The starting design was a 116-residue nanobody modelled against thioredoxin, which it met mainly through its CDR2 loop, with support from CDR1 and CDR3. All structures and effects on binding described here came from computation rather than experiment, and residues are numbered sequentially along each chain, not by an antibody scheme.

Target sequence: MALQVTDANFEEEVLKCDLPSLVDFWAPWCGPCRAMGPVIDEMAQEYAGTVKIAKMNVDENPATPSKYGIRAIPTLILFKGGEVVEQITGAVSKSSIKEMLQSKAL

Starting nanobody: QVQLVESGGGLVRTGGSLRLSCAASGSSFKLGAVKWYRQAPGLQREWIATIAKSGFVIYASSVEGRFTGSRENEETVYLYLNNLEPEDTAVYYCEVYDEEDDANYWGQGTQVTVSS

Predicted structure:
């Protein structure tokens, strides 16, 4: 299962993390988000120790999505060293996410 | 039985502003995420904004920068319509997703008319 992050712990869990961190911004009312959830959970196990993979529920956490200018969900943001290095808006395949991680995170 | 009521519509001139509200009728029903739609005459219903339970808002590109959604409390949300144009003339509807019932509830709509 991917780590759930909140506005309260985002800095510590994501921005200060020494690993590249991929964050899935989602909500329960978002159908494509729910479809992508299992893929994200699979990848969290697959990349354990190399990429931190986390989720943030925007239905409970308003500040971080606003800070990063999120305009649609699902949105994936890749952080490295506390900086945004890639952002993907919309549902994407597992293979697309893997390609992005290989080229931008690893 | 939850009934949603949109209010705040009316006639305004181009460049004017209105505040729409969405609330449950007759009870202290707590709103989850609220989606706003509009339907102009002869057109299909268009999604325009979603106000998350947290207050986070996403907008359709057609209204971004001009419309602002906010959640007043667990029972009421607002949609502020600014810099209105005649093309914004439509009936505006809210839809609420209720996680407990896994169901969507709709309002009857409120008319917004923008004159030149």
């Amino acid at each position: 299962m991917a780590l759930q992050v909140t506005d309260a712990n985002f800095e510590e869990e994501v921005l200060k993390c020494d690993l590249p961190s991929l964050v899935d911004f989602w909500a329960p009312w978002c159908g494509p988000c729910r479809a992508m959830g299992p893929v994200i959970d699979e990848m969290a196990q697959e990349y354990a120790g190399t990429v931190k993979i986390a989720k943030m529920n925007v239905d409970e956490n308003p500040a971080t999505p606003s800070k990063y200018g999120i305009r649609a969900i699902p949105t994936l943001i890749l952080f490295k060293g506390g900086e945004v290095v890639e952002q993907i808006t919309g549902a994407v395949s597992k293979s697309s996410i893997k390609e992005m991680l290989q080229s931008k995170a690893l | 039985q939850v009934q949603l009521v949109e209010s705040g519509g009316g006639l305004v001139r181009t460049g004017g502003s209105l505040r729409l509200s969405c609330a449950a009728s007759g009870s202290s029903f707590k709103l989850g995420a609220v989606k706003w739609y509009r339907q102009a005459p002869g057109l299909q219903r268009e999604w325009i904004a979603t106000i998350a339970k947290s207050g986070f808002v996403i907008y359709a590109s057609s209204v971004e920068g001009r419309f602002t959604g906010s959640r007043e409390n667990e029972e009421t949300v607002y949609l502020y319509l600014n810099n209105l144009e005649p093309e914004d003339t439509a009936v505006y509807y809210c839809e609420v997703y209720d996680e407990e019932d896994d169901a969507n509830y709709w309002g009857q709509g409120t008319q917004v008319t923008v004159s030149s």

The binder's Ala33, Thr50, Ile58 and Tyr97 gathered around the target's Trp29, while binder residues 52 to 54 ran alongside the target's Asp59. The binder's Phe56 rested on a neighbouring hydrophobic patch, and its framework residue Glu64 formed a salt bridge with the target's Arg71. Each candidate was built on, and compared with, the best design so far, here called the template.

The first candidate carried Tyr97Trp, in CDR3, where the tyrosine had packed against the target's Trp29. In the model it looked like a better binder and became the template. The tryptophan kept that contact and also reached the target's Pro28 and Arg34, suggesting that its broader ring covered this surface more fully. An unfavourable approach between the binder's Glu99 and the target's Asp59 also disappeared.

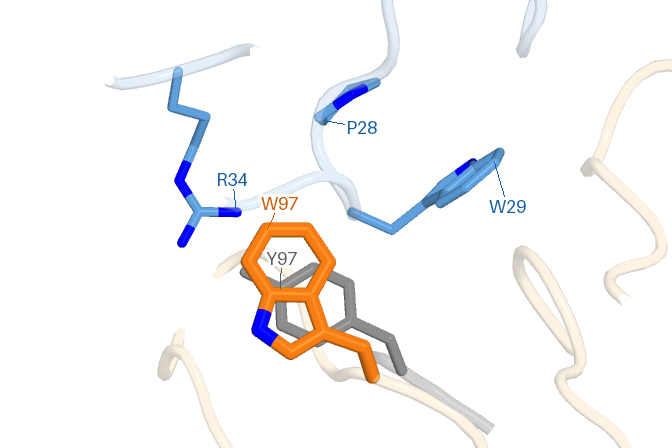
Close-up of Tyr97Trp with the target's Pro28, Trp29 and Arg34, showing the old side chain in gray, the new one in orange and target residues in blue. Here and below, any dashes link polar atoms that lie close in one sampled model; some don't hold up in repeat predictions, and the text doesn't count them.

Ser54Lys replaced a CDR2 serine that hydrogen-bonded to the backbone at the target's Val58 and Asp59 and touched Glu60 and Pro62. This variant was predicted to outperform the template and was carried forward. Lysine gave up the bond to Val58 but kept the backbone pairing with Asp59 and added a salt bridge to Glu60. A positive charge plausibly suited this acidic loop.

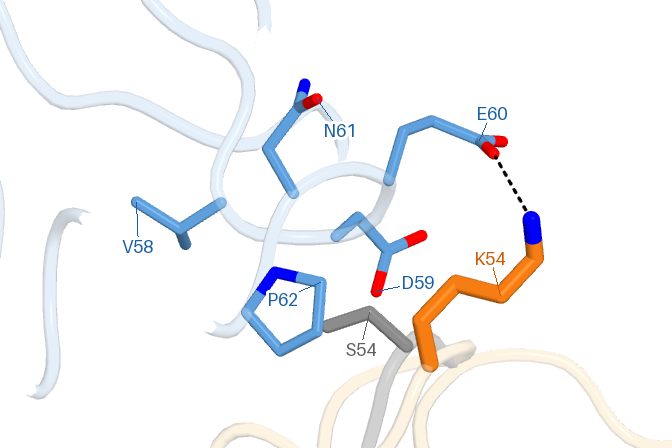
Close-up of Ser54Lys with the target's residues Val58 to Pro62.

Ala52Val enlarged a CDR2 residue that lay against the target's Asp59. The mutation brought a steep decline in predicted binding, and the model could no longer place the nanobody reliably. No new contacts could be read, but a branched side chain may have been too bulky so close to the target loop.

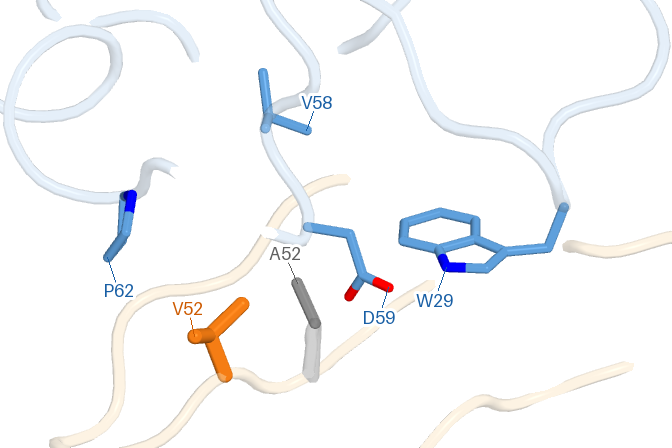
Close-up of Ala52Val with the target's Trp29, Val58, Asp59 and Pro62.

Lys53Ser shortened a CDR2 residue that had a backbone hydrogen bond to the target's Asp59 and, in the template, a salt bridge to Glu60. Computed affinity was on par with the template, which was retained. Serine kept the backbone bond and made an additional hydrogen bond to Asp59, perhaps offsetting the lost salt bridge.

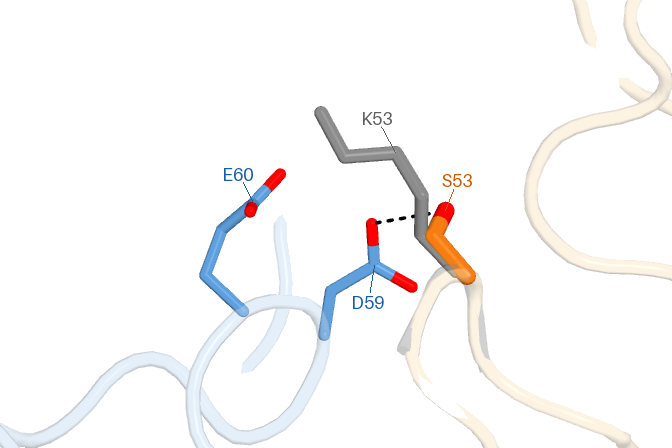
Close-up of Lys53Ser with the target's Asp59 and Glu60.

Ile58Met altered the CDR2 residue that packed against the target's Trp29 and Arg71. The model suggested that it bound about as well as the template, and it was not adopted. Methionine kept both contacts and extended to the target's Ala72 and Ile73, but touching more residues brought no evident advantage.

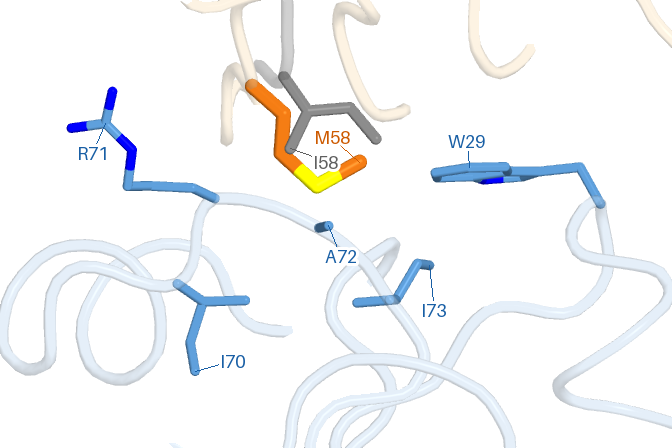
Close-up of Ile58Met with the target's Trp29 and Ile70 to Ile73.

Ile58Val trimmed a carbon from the same isoleucine between the target's Trp29 and Arg71. According to the model, this lowered affinity. Valine touched the same residues as methionine had, and the binder's Tyr59 gained a backbone bond to Arg71, although its Lys54 stopped packing on the target's Asp59. The contacts did not clearly explain the decline; the shorter side chain may have filled the space less well.

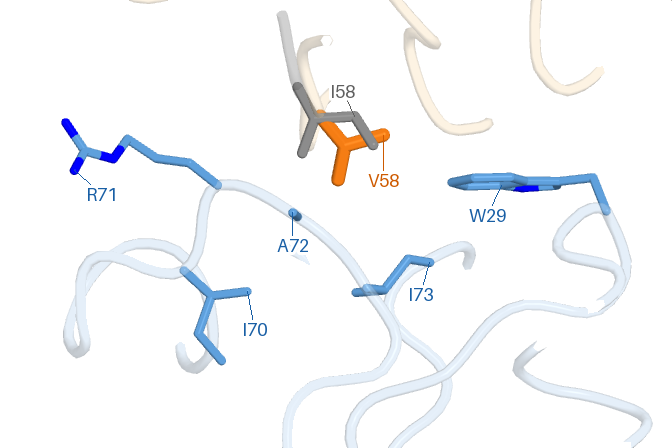
Close-up of Ile58Val with the target's Trp29 and Ile70 to Ile73.

Phe56Leu removed the CDR2 aromatic ring that sat on the target's Val58, Pro62, Pro65 and Ile70. The candidate looked like a much poorer binder in the prediction. Leucine still met the first three but no longer reached Ile70, implying that the patch needed the reach and flat face of a ring as well as hydrophobicity.

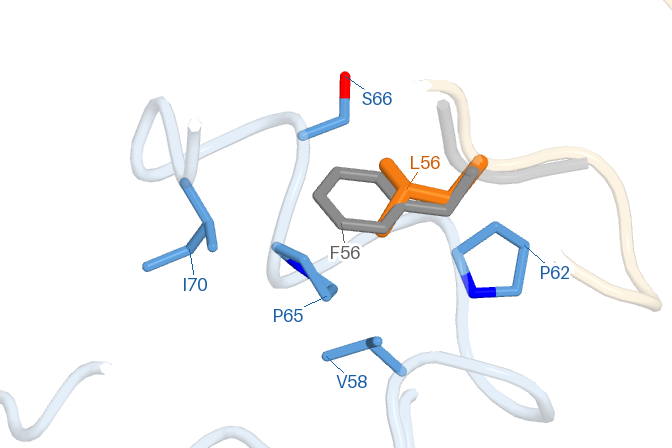
Close-up of Phe56Leu with the target's Val58, Pro62, Pro65, Ser66 and Ile70.

Lys53Arg exchanged one basic residue for another beside the target's Asp59 and Glu60. Its modelled performance matched that of the template, which stayed in place. Arginine reproduced the lysine's backbone bond, packing and salt bridge, so the two appeared interchangeable here.

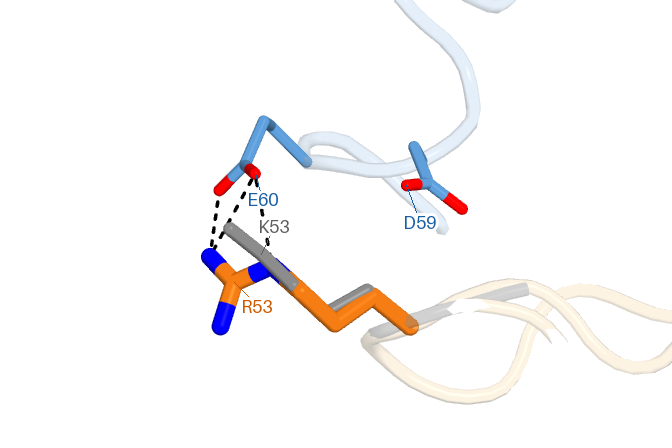
Close-up of Lys53Arg with the target's Asp59 and Glu60.

Ala52Gly/Trp97Tyr changed both the alanine against the target's Asp59 and the tryptophan against its Pro28 and Trp29. Together they produced a large fall in predicted binding. Glycine made only marginal contact with Asp59, and the binder's Lys54 lost its backbone bond to that residue, while tyrosine touched the target's Pro28, Trp29 and Arg34. Glycine may have loosened CDR2, but the candidate also reversed an earlier gain, so the loss could not be assigned to one mutation.

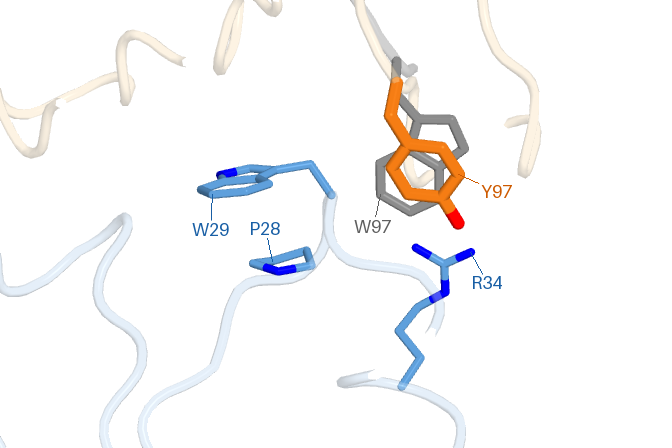
Close-up of Trp97Tyr with the target's Pro28, Trp29 and Arg34.

Ala33Val added bulk to a CDR1 residue touching the target's Trp29. Computed affinity dropped sharply. Valine still met Trp29, and the binder's Lys53 gained a salt bridge to the target's Asp59, but Lys54 lost its hold on Asp59 and Trp97 left the target's Pro28. The larger side chain seemed to have pushed the binder off its seat.

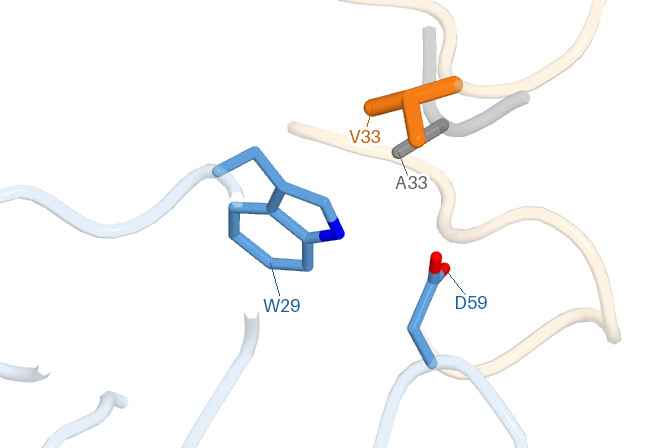
Close-up of Ala33Val with the target's Trp29 and Asp59.

Thr50Leu changed another neighbour of the target's Trp29, this one in CDR2. The variant was expected to bind far more weakly than the template. Leucine still packed on Trp29, so the contacts offered no explanation, although its greater length may have crowded the ring.

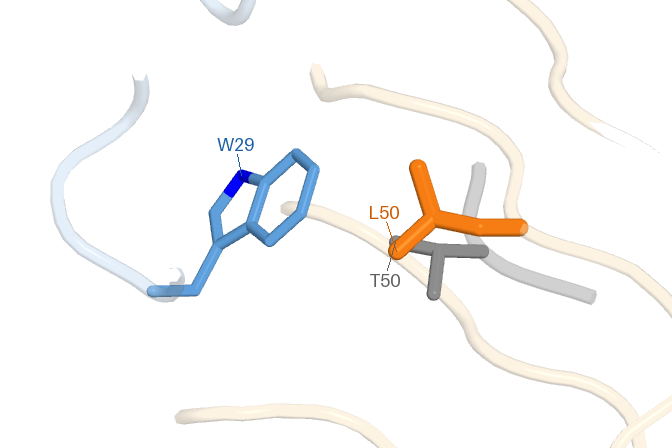
Close-up of Thr50Leu with the target's Trp29.

Ile58Glu/Trp97Tyr replaced the isoleucine on the target's Trp29 and Arg71 and the tryptophan on its Pro28 and Trp29. In the model, the pair greatly reduced affinity. Tyrosine kept the tryptophan's partners, but glutamate moved to the target's Ala72 and the backbone of Ile73, forming no salt bridge with Arg71. The binder's Phe56 shifted off the target's Pro62, and Lys54 lost its bond to Asp59. A charge may have been ill suited to this largely nonpolar site, though the return to tyrosine probably contributed too.

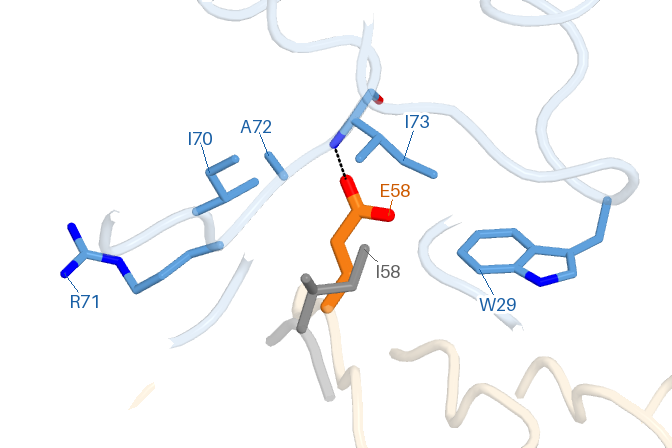
Close-up of Ile58Glu with the target's Trp29 and Ile70 to Ile73.

Phe56Asp put a small acidic residue in place of the ring on the target's Val58, Pro62, Pro65 and Ile70. The computed result was a far worse binder. The nanobody adopted a different pose, in which the aspartate had no stable contact with the target. Taken with the leucine result, this suggested that the ring helped anchor the binder.

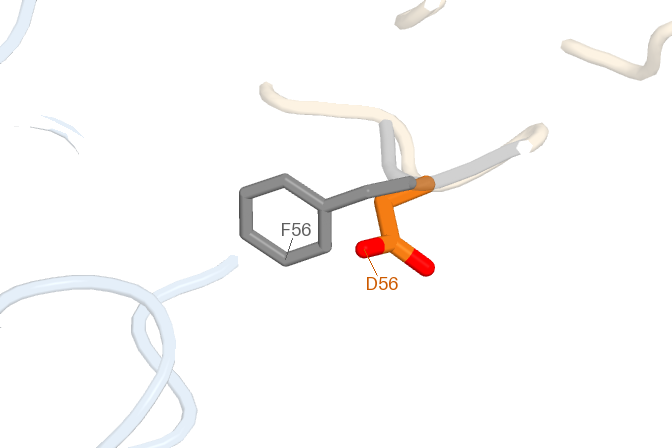
Close-up of Phe56Asp, with the template superimposed on the candidate's pose.

Thr50Val/Lys53Ser altered the threonine against the target's Trp29 and the lysine beside its Asp59 and Glu60. This candidate was predicted to perform better and became the template. Valine packed on Trp29, and serine again bonded to Asp59. The binder's Ile58 moved from the target's Arg71 to Ile73, and Lys54 lost its salt bridge to Glu60. Because Lys53Ser alone had been neutral, Thr50Val was the likelier source of the gain, although it was not tested singly. Valine has the shape of threonine with a methyl in place of the hydroxyl, so it could offer Trp29 a nonpolar surface without the length of leucine.

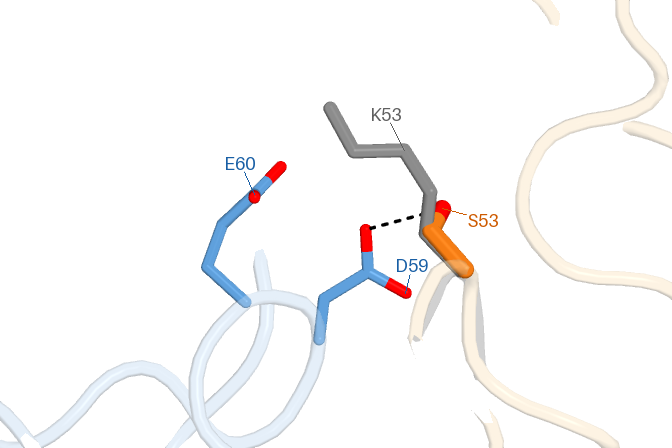
Close-up of Lys53Ser with the target's Asp59 and Glu60.

Ala33Val/Ile58Leu changed the alanine on the target's Trp29 and the isoleucine now resting on its Ile73. The outcome was a large decline in modelled binding. Valine stayed on Trp29 and leucine touched the target's Trp29, Arg71 and Ile73, but the binder's Lys35 lost a hydrogen bond to the Trp29 backbone. Ala33Val had already fared badly alone and could account for the loss, leaving the effect of leucine unresolved.

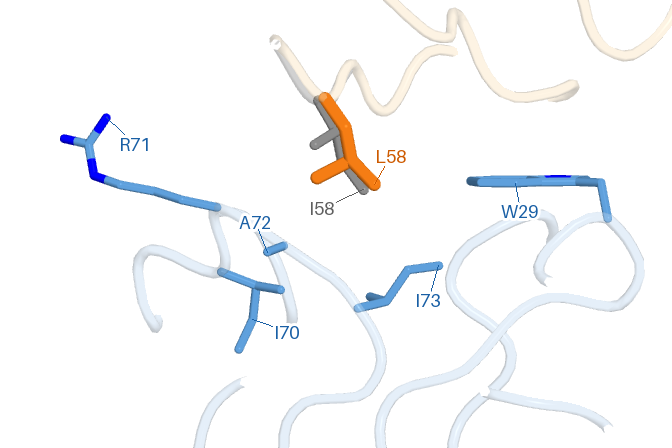
Close-up of Ile58Leu with the target's Trp29 and Ile70 to Ile73.

Ser53Leu replaced the serine that hydrogen-bonded to the target's Asp59. Computed affinity declined relative to the template. Leucine kept the backbone bond but could only pack against Asp59, and the binder's Lys54 regaining its salt bridge to the target's Glu60 did not compensate. Since lysine, arginine and serine had performed alike, this position seemed to prefer a side chain able to interact with the acidic pair.

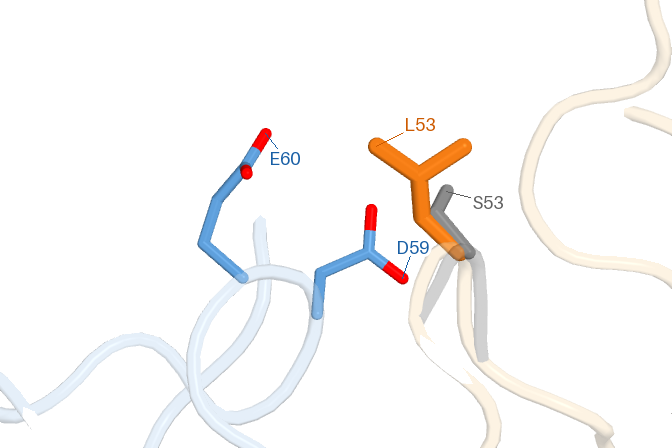
Close-up of Ser53Leu with the target's Asp59 and Glu60.

The best design overall was therefore Thr50Val/Lys53Ser/Ser54Lys/Tyr97Trp, which had a confidently modelled interface and was predicted to bind far better than the starting nanobody.

Final nanobody: QVQLVESGGGLVRTGGSLRLSCAASGSSFKLGAVKWYRQAPGLQREWIAVIASKGFVIYASSVEGRFTGSRENEETVYLYLNNLEPEDTAVYYCEVWDEEDDANYWGQGTQVTVSS

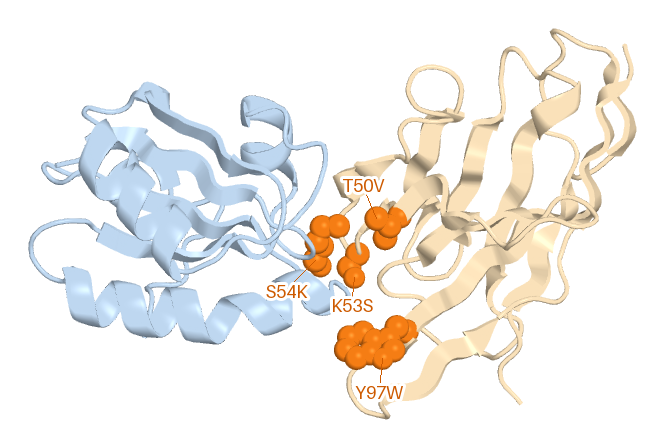
The final complex, with the target in pale blue, the binder in pale orange and the side chains that differ from the start as orange spheres.

The predictions favoured a binder that surrounded the target's Trp29 with closely fitted side chains: alanine at binder position 33, valine at 50 and the large ring of tryptophan at 97, with Lys35 bonding to the target backbone. On the target's Val58, Pro62, Pro65 and Ile70 they favoured phenylalanine at 56, while position 58 accepted isoleucine or methionine. Along the acidic Asp59 and Glu60, they favoured intact backbone hydrogen bonds, with alanine at 52, a polar or basic residue at 53 and lysine at 54, whose salt bridge did not appear essential. The changes to avoid were extra bulk at 33 or 52, leucine at 50 or 53, valine at 58 and loss of the ring at 56. Glycine at 52 and glutamate at 58 were also suspect, although each was seen only alongside another mutation.